The target was the bacterial small ribosomal subunit protein uS15.

Target sequence: MALDTAKKQEIIAKYSRGENDTGSTEVQVALITERIKYLTDHLKTNKKDHSSRLGLLKLVGQRRRLMRYLRKVDLGRWNIIKSDMGIRN

Starting nanobody binder, numbered sequentially along the chain: QVQLVESGGGLVQAGGTLKLSCAASGSISSFRVMAWYRQAPGKQRELVASITRGGKTAYADSVKGRFTISKDNAENTLYLRMNSLKPEDTAVYYCKAVELRRGRYYDYWGQGTQVTVSS

All structures and changes in binding described here came from computation, not from experiment.

## Mutant 1

With p.Arg32Thr, the modelled interaction became much weaker than in the starting design. In the binder's CDR1 loop, Arg32 had hydrogen-bonded to the backbone of target Lys14 and Ser16 and rested against Lys14. The mutant could not be placed reliably, perhaps because threonine lacks arginine's reach and its array of hydrogen-bond donors.

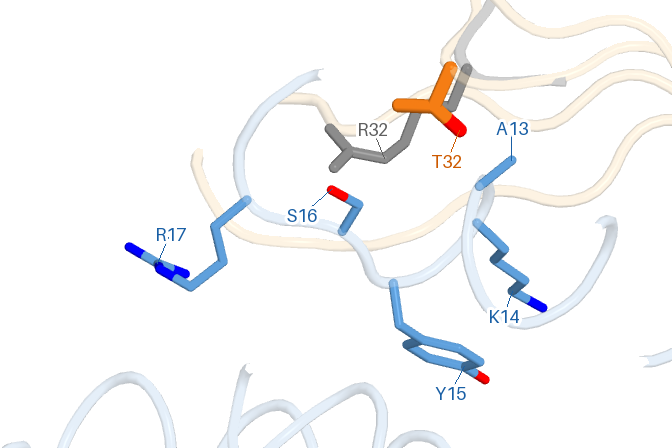
Replacement p.Arg32Thr near target Lys14 and Ser16, with the old side chain gray, the new one orange and target residues blue. Only one of the repeated predictions is pictured each time, with dashes for its possible hydrogen bonds; the text counts only contacts that most of the models share.

## Mutant 2

The CDR2 replacement p.Lys56Asn was far inferior by the score and left the binding position uncertain. It shortened the side chain and removed a positive charge, but Lys56 had only grazed target Gln9, so the contacts did not explain the loss.

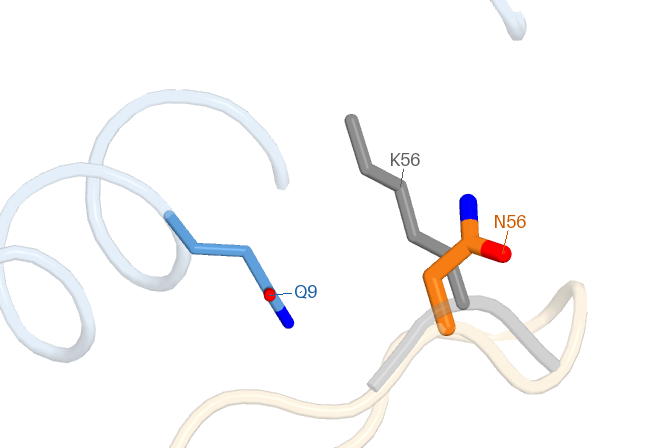
Replacement p.Lys56Asn beside target Gln9.

## Mutant 3

Combining p.Arg32Lys + p.Val33Ala + p.Tyr105Phe greatly weakened the modelled interaction, and no dependable complex emerged. Binder Val33 had lain against target Glu10, Ala13 and Lys14, and CDR3's Tyr105 against Lys14, Tyr15, Ile80 and Asp84. Arginine's guanidinium group, two methyl groups and a hydroxyl were lost together, so their effects could not be separated.

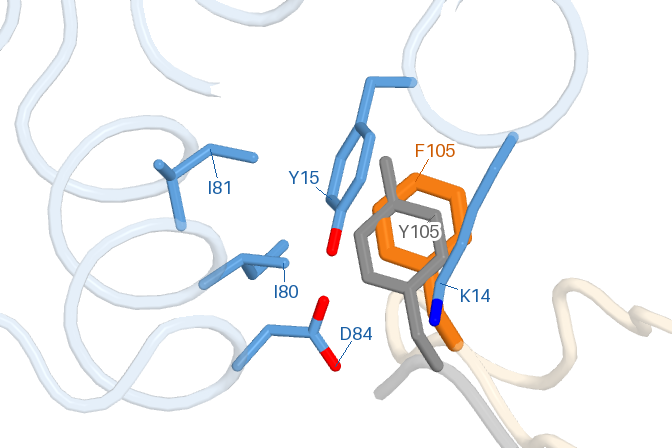
Replacement p.Tyr105Phe among target Lys14, Tyr15, Ile80 and Asp84.

## Mutant 4

After p.Val98Pro in CDR3, the modelled interaction was essentially unchanged, and valine was retained. Proline leaned on target Lys14 as valine had, suggesting that either compact nonpolar residue sufficed. Binder Ser50 also gained a backbone hydrogen bond with target Gln9, to no evident benefit.

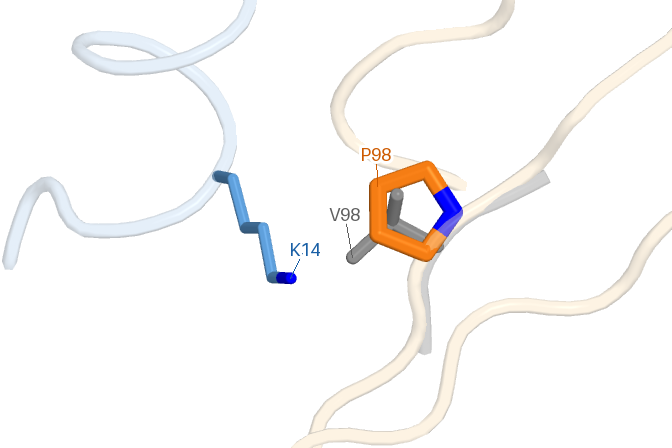
Replacement p.Val98Pro beside target Lys14.

## Mutant 5

The pair p.Arg32Tyr + p.Asp107Glu was markedly inferior by the score, with no trustworthy placement. Both original residues had engaged target Lys14, Arg32 through hydrogen bonding and packing, and CDR3's Asp107 through a salt bridge. Glutamate preserved the charge, whereas tyrosine's ring was a poor imitation of arginine, but neither replacement was tested alone.

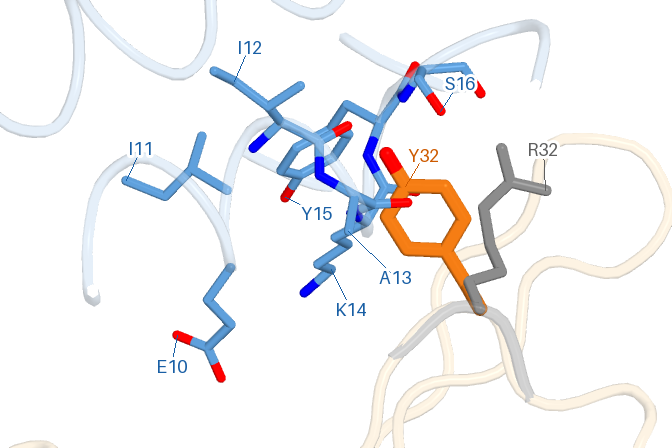
Replacement p.Arg32Tyr, overlaid on the earlier design's pose, near target Ala13, Lys14 and Ser16.

## Mutant 6

Introducing p.Gly103Leu into CDR3 left the modelled interaction about level, so it was not adopted. Leucine packed against target Ile80, which glycine had scarcely reached. Binder Thr52 meanwhile lost its contact with target Gln9, possibly offsetting the added hydrophobic contact.

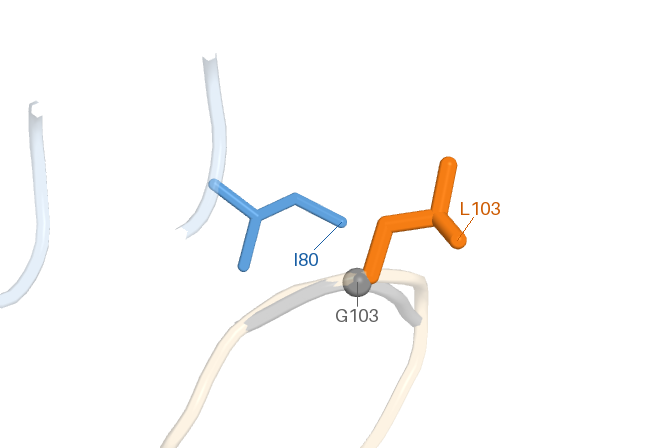
Replacement p.Gly103Leu next to target Ile80.

## Mutant 7

The modelled interaction weakened sharply with p.Ser50Asp. Ser50, in CDR2, had hydrogen-bonded to target Gln9, whereas the mutant had no well-defined position. Aspartate would have brought a negative charge close to target Glu10, making repulsion a plausible cause.

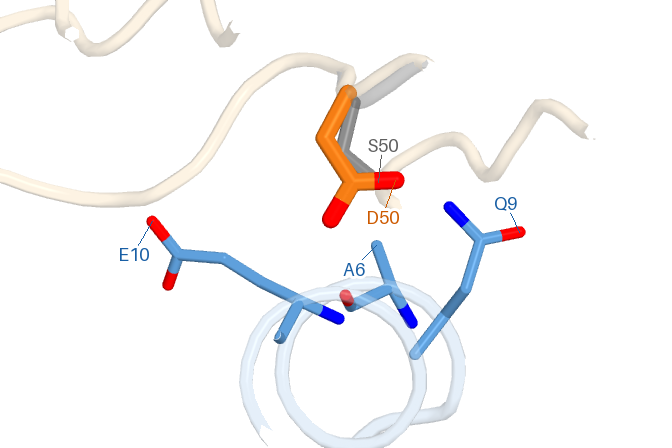
Replacement p.Ser50Asp, overlaid on the earlier design's pose, near target Ala6, Gln9 and Glu10.

## Mutant 8

By the score, p.Arg32His + p.Gly103Asn was inferior, and its placement was doubtful. Histidine may have been too short to reproduce arginine's bonds to the backbone of target Lys14 and Ser16. However, asparagine also put a polar group near hydrophobic target Ile80, and either could have been responsible.

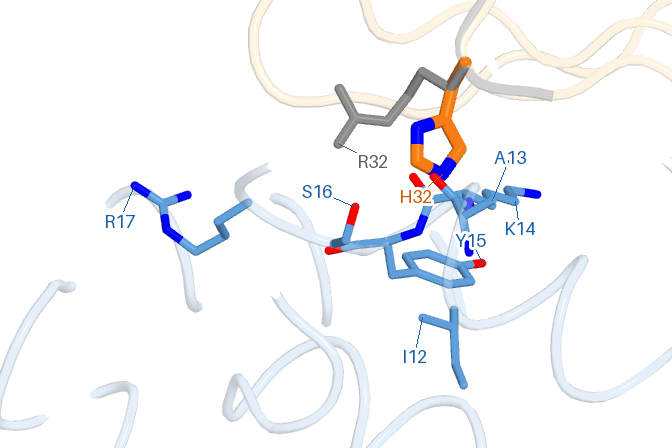
Replacement p.Arg32His, overlaid on the earlier design's pose, near target Lys14 and Ser16.

## Mutant 9

On its own, p.Asp107Asn made little difference to the modelled interaction, and the starting sequence remained the best design so far. Neutral asparagine merely brushed target Lys14 where aspartate had formed a salt bridge, and binder Lys96 stopped packing against target Glu10. The bridge apparently contributed little, as is common when water competes for surface charges.

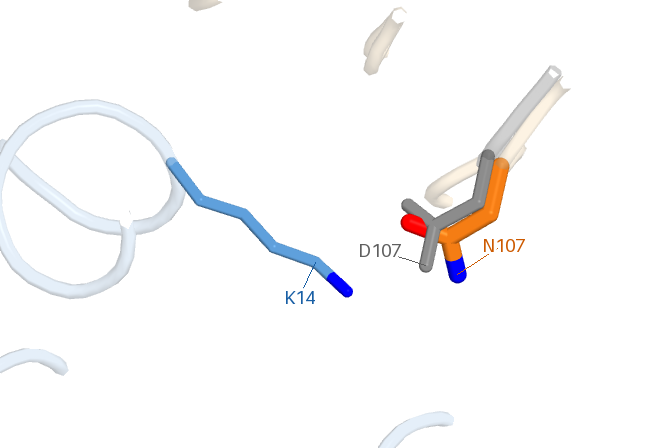
Replacement p.Asp107Asn beside target Lys14.

## Mutant 10

Replacement p.Gly103Lys strengthened the modelled interaction and gave a new best design so far. Unlike glycine, lysine lay against target Ile80, presumably using the hydrocarbon part of its side chain. Leucine had reached the same residue without benefit, so that contact alone did not account for the gain.

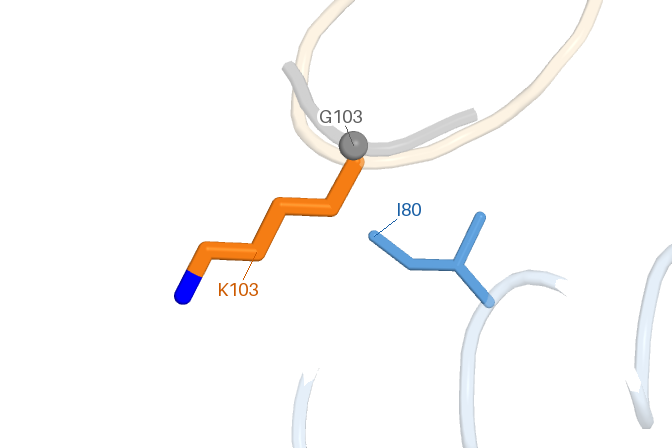
Replacement p.Gly103Lys next to target Ile80.

## Mutant 11

Added to the Lys103 design, p.Thr52Ile + p.Asp107Gly made the modelled interaction far weaker and the arrangement unreliable. CDR2's Thr52 had rested on target Ala13, while Asp107 had paired with target Lys14. Since that salt bridge had seemed dispensable, crowding by isoleucine or loosening of the loop by glycine offered likelier, though untested, explanations.

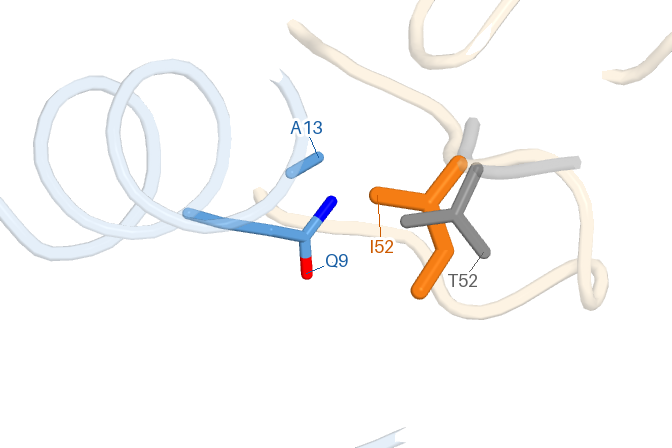
Replacement p.Thr52Ile near target Gln9 and Ala13.

## Mutant 12

Three CDR2 replacements, p.Thr52Asp + p.Ala58Gly + p.Tyr59Ile, proved superior by the score, and all were carried forward. Asp52 touched target Ala13 more lightly than threonine had. Gly58 exchanged alanine's packing against target Ala6 and Gln9 for a backbone hydrogen bond with Gln9. Ile59 skimmed both residues, where tyrosine had skimmed only Ala6, and binder Ser50 now met target Glu10. The segment may have settled differently against the helix, but no single replacement could be credited.

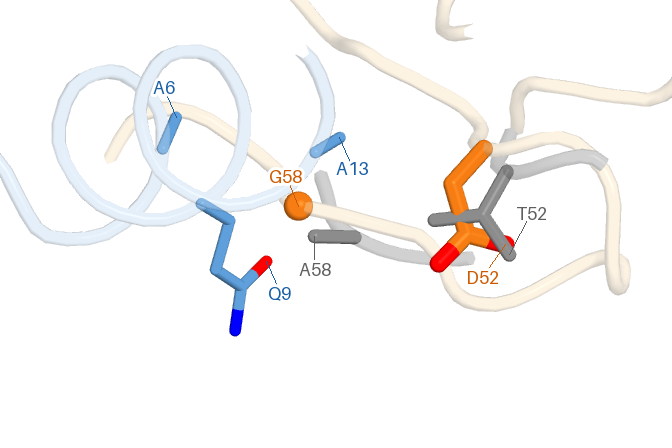
Replacements p.Ala58Gly + p.Thr52Asp facing target Ala6, Gln9 and Ala13.

## Mutant 13

The modelled interaction grew stronger with p.Gly54Tyr, which joined the best design so far. Glycine at this CDR2 position had made no consistent contact, whereas tyrosine packed against Gly18 and Glu19 in a target loop. Binder Asp52 also settled onto target Ala13. Because Gly18 has no side chain, it probably offered accessible backbone for a flat aromatic ring to cover.

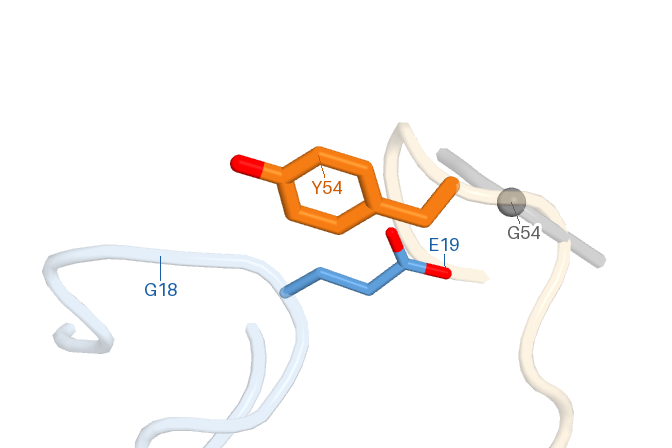
Replacement p.Gly54Tyr against target Gly18 and Glu19.

## Mutant 14

Next, p.Tyr54Gly + p.Thr57Pro + p.Ile59Tyr weakened the modelled interaction and was discarded. Restoring glycine removed the contacts with target Gly18 and Glu19, and binder Asp52 eased off target Ala13, although binder Val33 gained packing against target Glu10. Positions 57 and 59 remained at the margins of target Gln9 and Ala6, respectively. Given the preceding mutant, losing the ring at 54 was the likeliest cause.

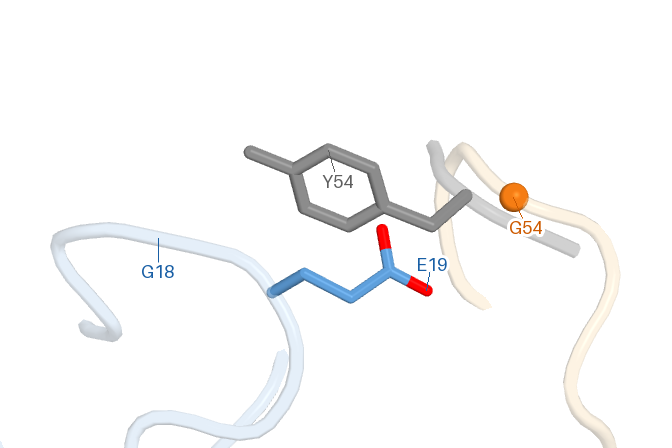
Replacement p.Tyr54Gly near target Gly18 and Glu19.

## Mutant 15

The combination p.Phe31Leu + p.Tyr105Ile was inferior by the score to the best design so far. Neither residue at CDR1 position 31 made lasting contact. Ile105 kept target Tyr15, Ile80 and Asp84 but lost Lys14, suggesting that it spanned less of the patch than tyrosine. Binder Lys96 also approached the like-charged target Lys14, and binder Asp52 lost its packing on target Ala13. An indirect effect of Leu31 remained possible.

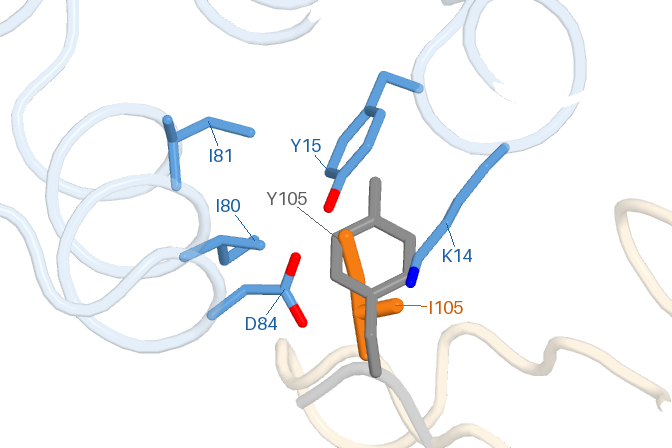
Replacement p.Tyr105Ile among target Lys14, Tyr15, Ile80 and Asp84.

## Mutant 16

With p.Ser50Ala + p.Thr57Pro, the modelled interaction became stronger, and both were kept. Ala50 packed against target Glu10 as serine had, and Pro57, like threonine, hardly reached target Gln9.

The contacts changed elsewhere. Binder Tyr54 gained a hydrogen bond to the backbone of target Glu19, binder Lys56 gained a backbone hydrogen bond with Gln9, and binder Val33 packed against Glu10. Binder Lys96 was no longer near the like-charged target Lys7. The binder's Tyr37 hydrogen bond to Lys7 and its Asp107 salt bridge to Lys14 disappeared. Proline may have stiffened CDR2, but it had also appeared in the weaker mutant 14, and neither replacement was isolated.

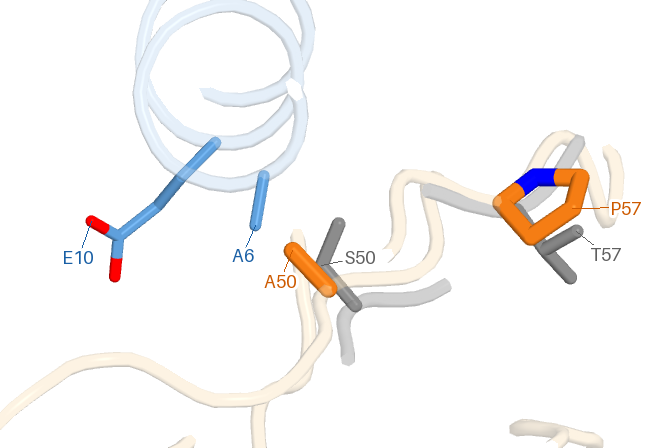
Replacements p.Ser50Ala + p.Thr57Pro near target Ala6 and Glu10.

## The resulting design

The best design overall carried p.Ser50Ala + p.Thr52Asp + p.Gly54Tyr + p.Thr57Pro + p.Ala58Gly + p.Tyr59Ile + p.Gly103Lys. It was far superior to the start by the score, and its interface was predicted with confidence.

Final sequence: QVQLVESGGGLVQAGGTLKLSCAASGSISSFRVMAWYRQAPGKQRELVAAIDRYGKPGIADSVKGRFTISKDNAENTLYLRMNSLKPEDTAVYYCKAVELRRKRYYDYWGQGTQVTVSS

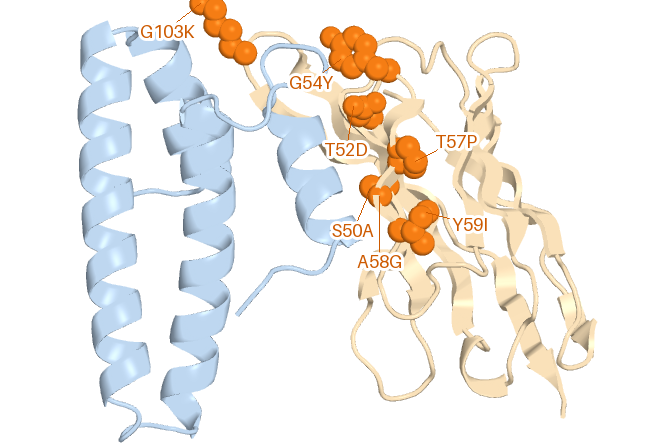
The final complex, with the target pale blue, the binder pale orange and side chains that differ from the start as orange spheres.

The predictions favored a binder that covered the target helix around Glu10, Ala13 and Lys14. Binder Arg32 supplied long-reaching hydrogen-bond donors, Val33 and Val98 compact nonpolar packing, and Tyr105 a broad ring extending to target Tyr15, Ile80 and Asp84. Target Glu10 received a hydrogen bond from binder Tyr37, a salt bridge from Lys96 and packing from Leu47. At the edge, framework Asp61 and Lys64 hydrogen-bonded to target Thr5.

Beyond this core, the predictions favored tyrosine at binder position 54 against the target's Gly18–Glu19 loop, lysine at 103 beside target Ile80, and a small uncharged residue at 50. Asp52, Pro57, Gly58 and Ile59 were supported only in combinations, and the charge at 107 appeared optional. The computed results argued against replacing Arg32, exchanging Lys56 for asparagine, placing an acid at 50 and, less certainly, giving up the tyrosine at 105.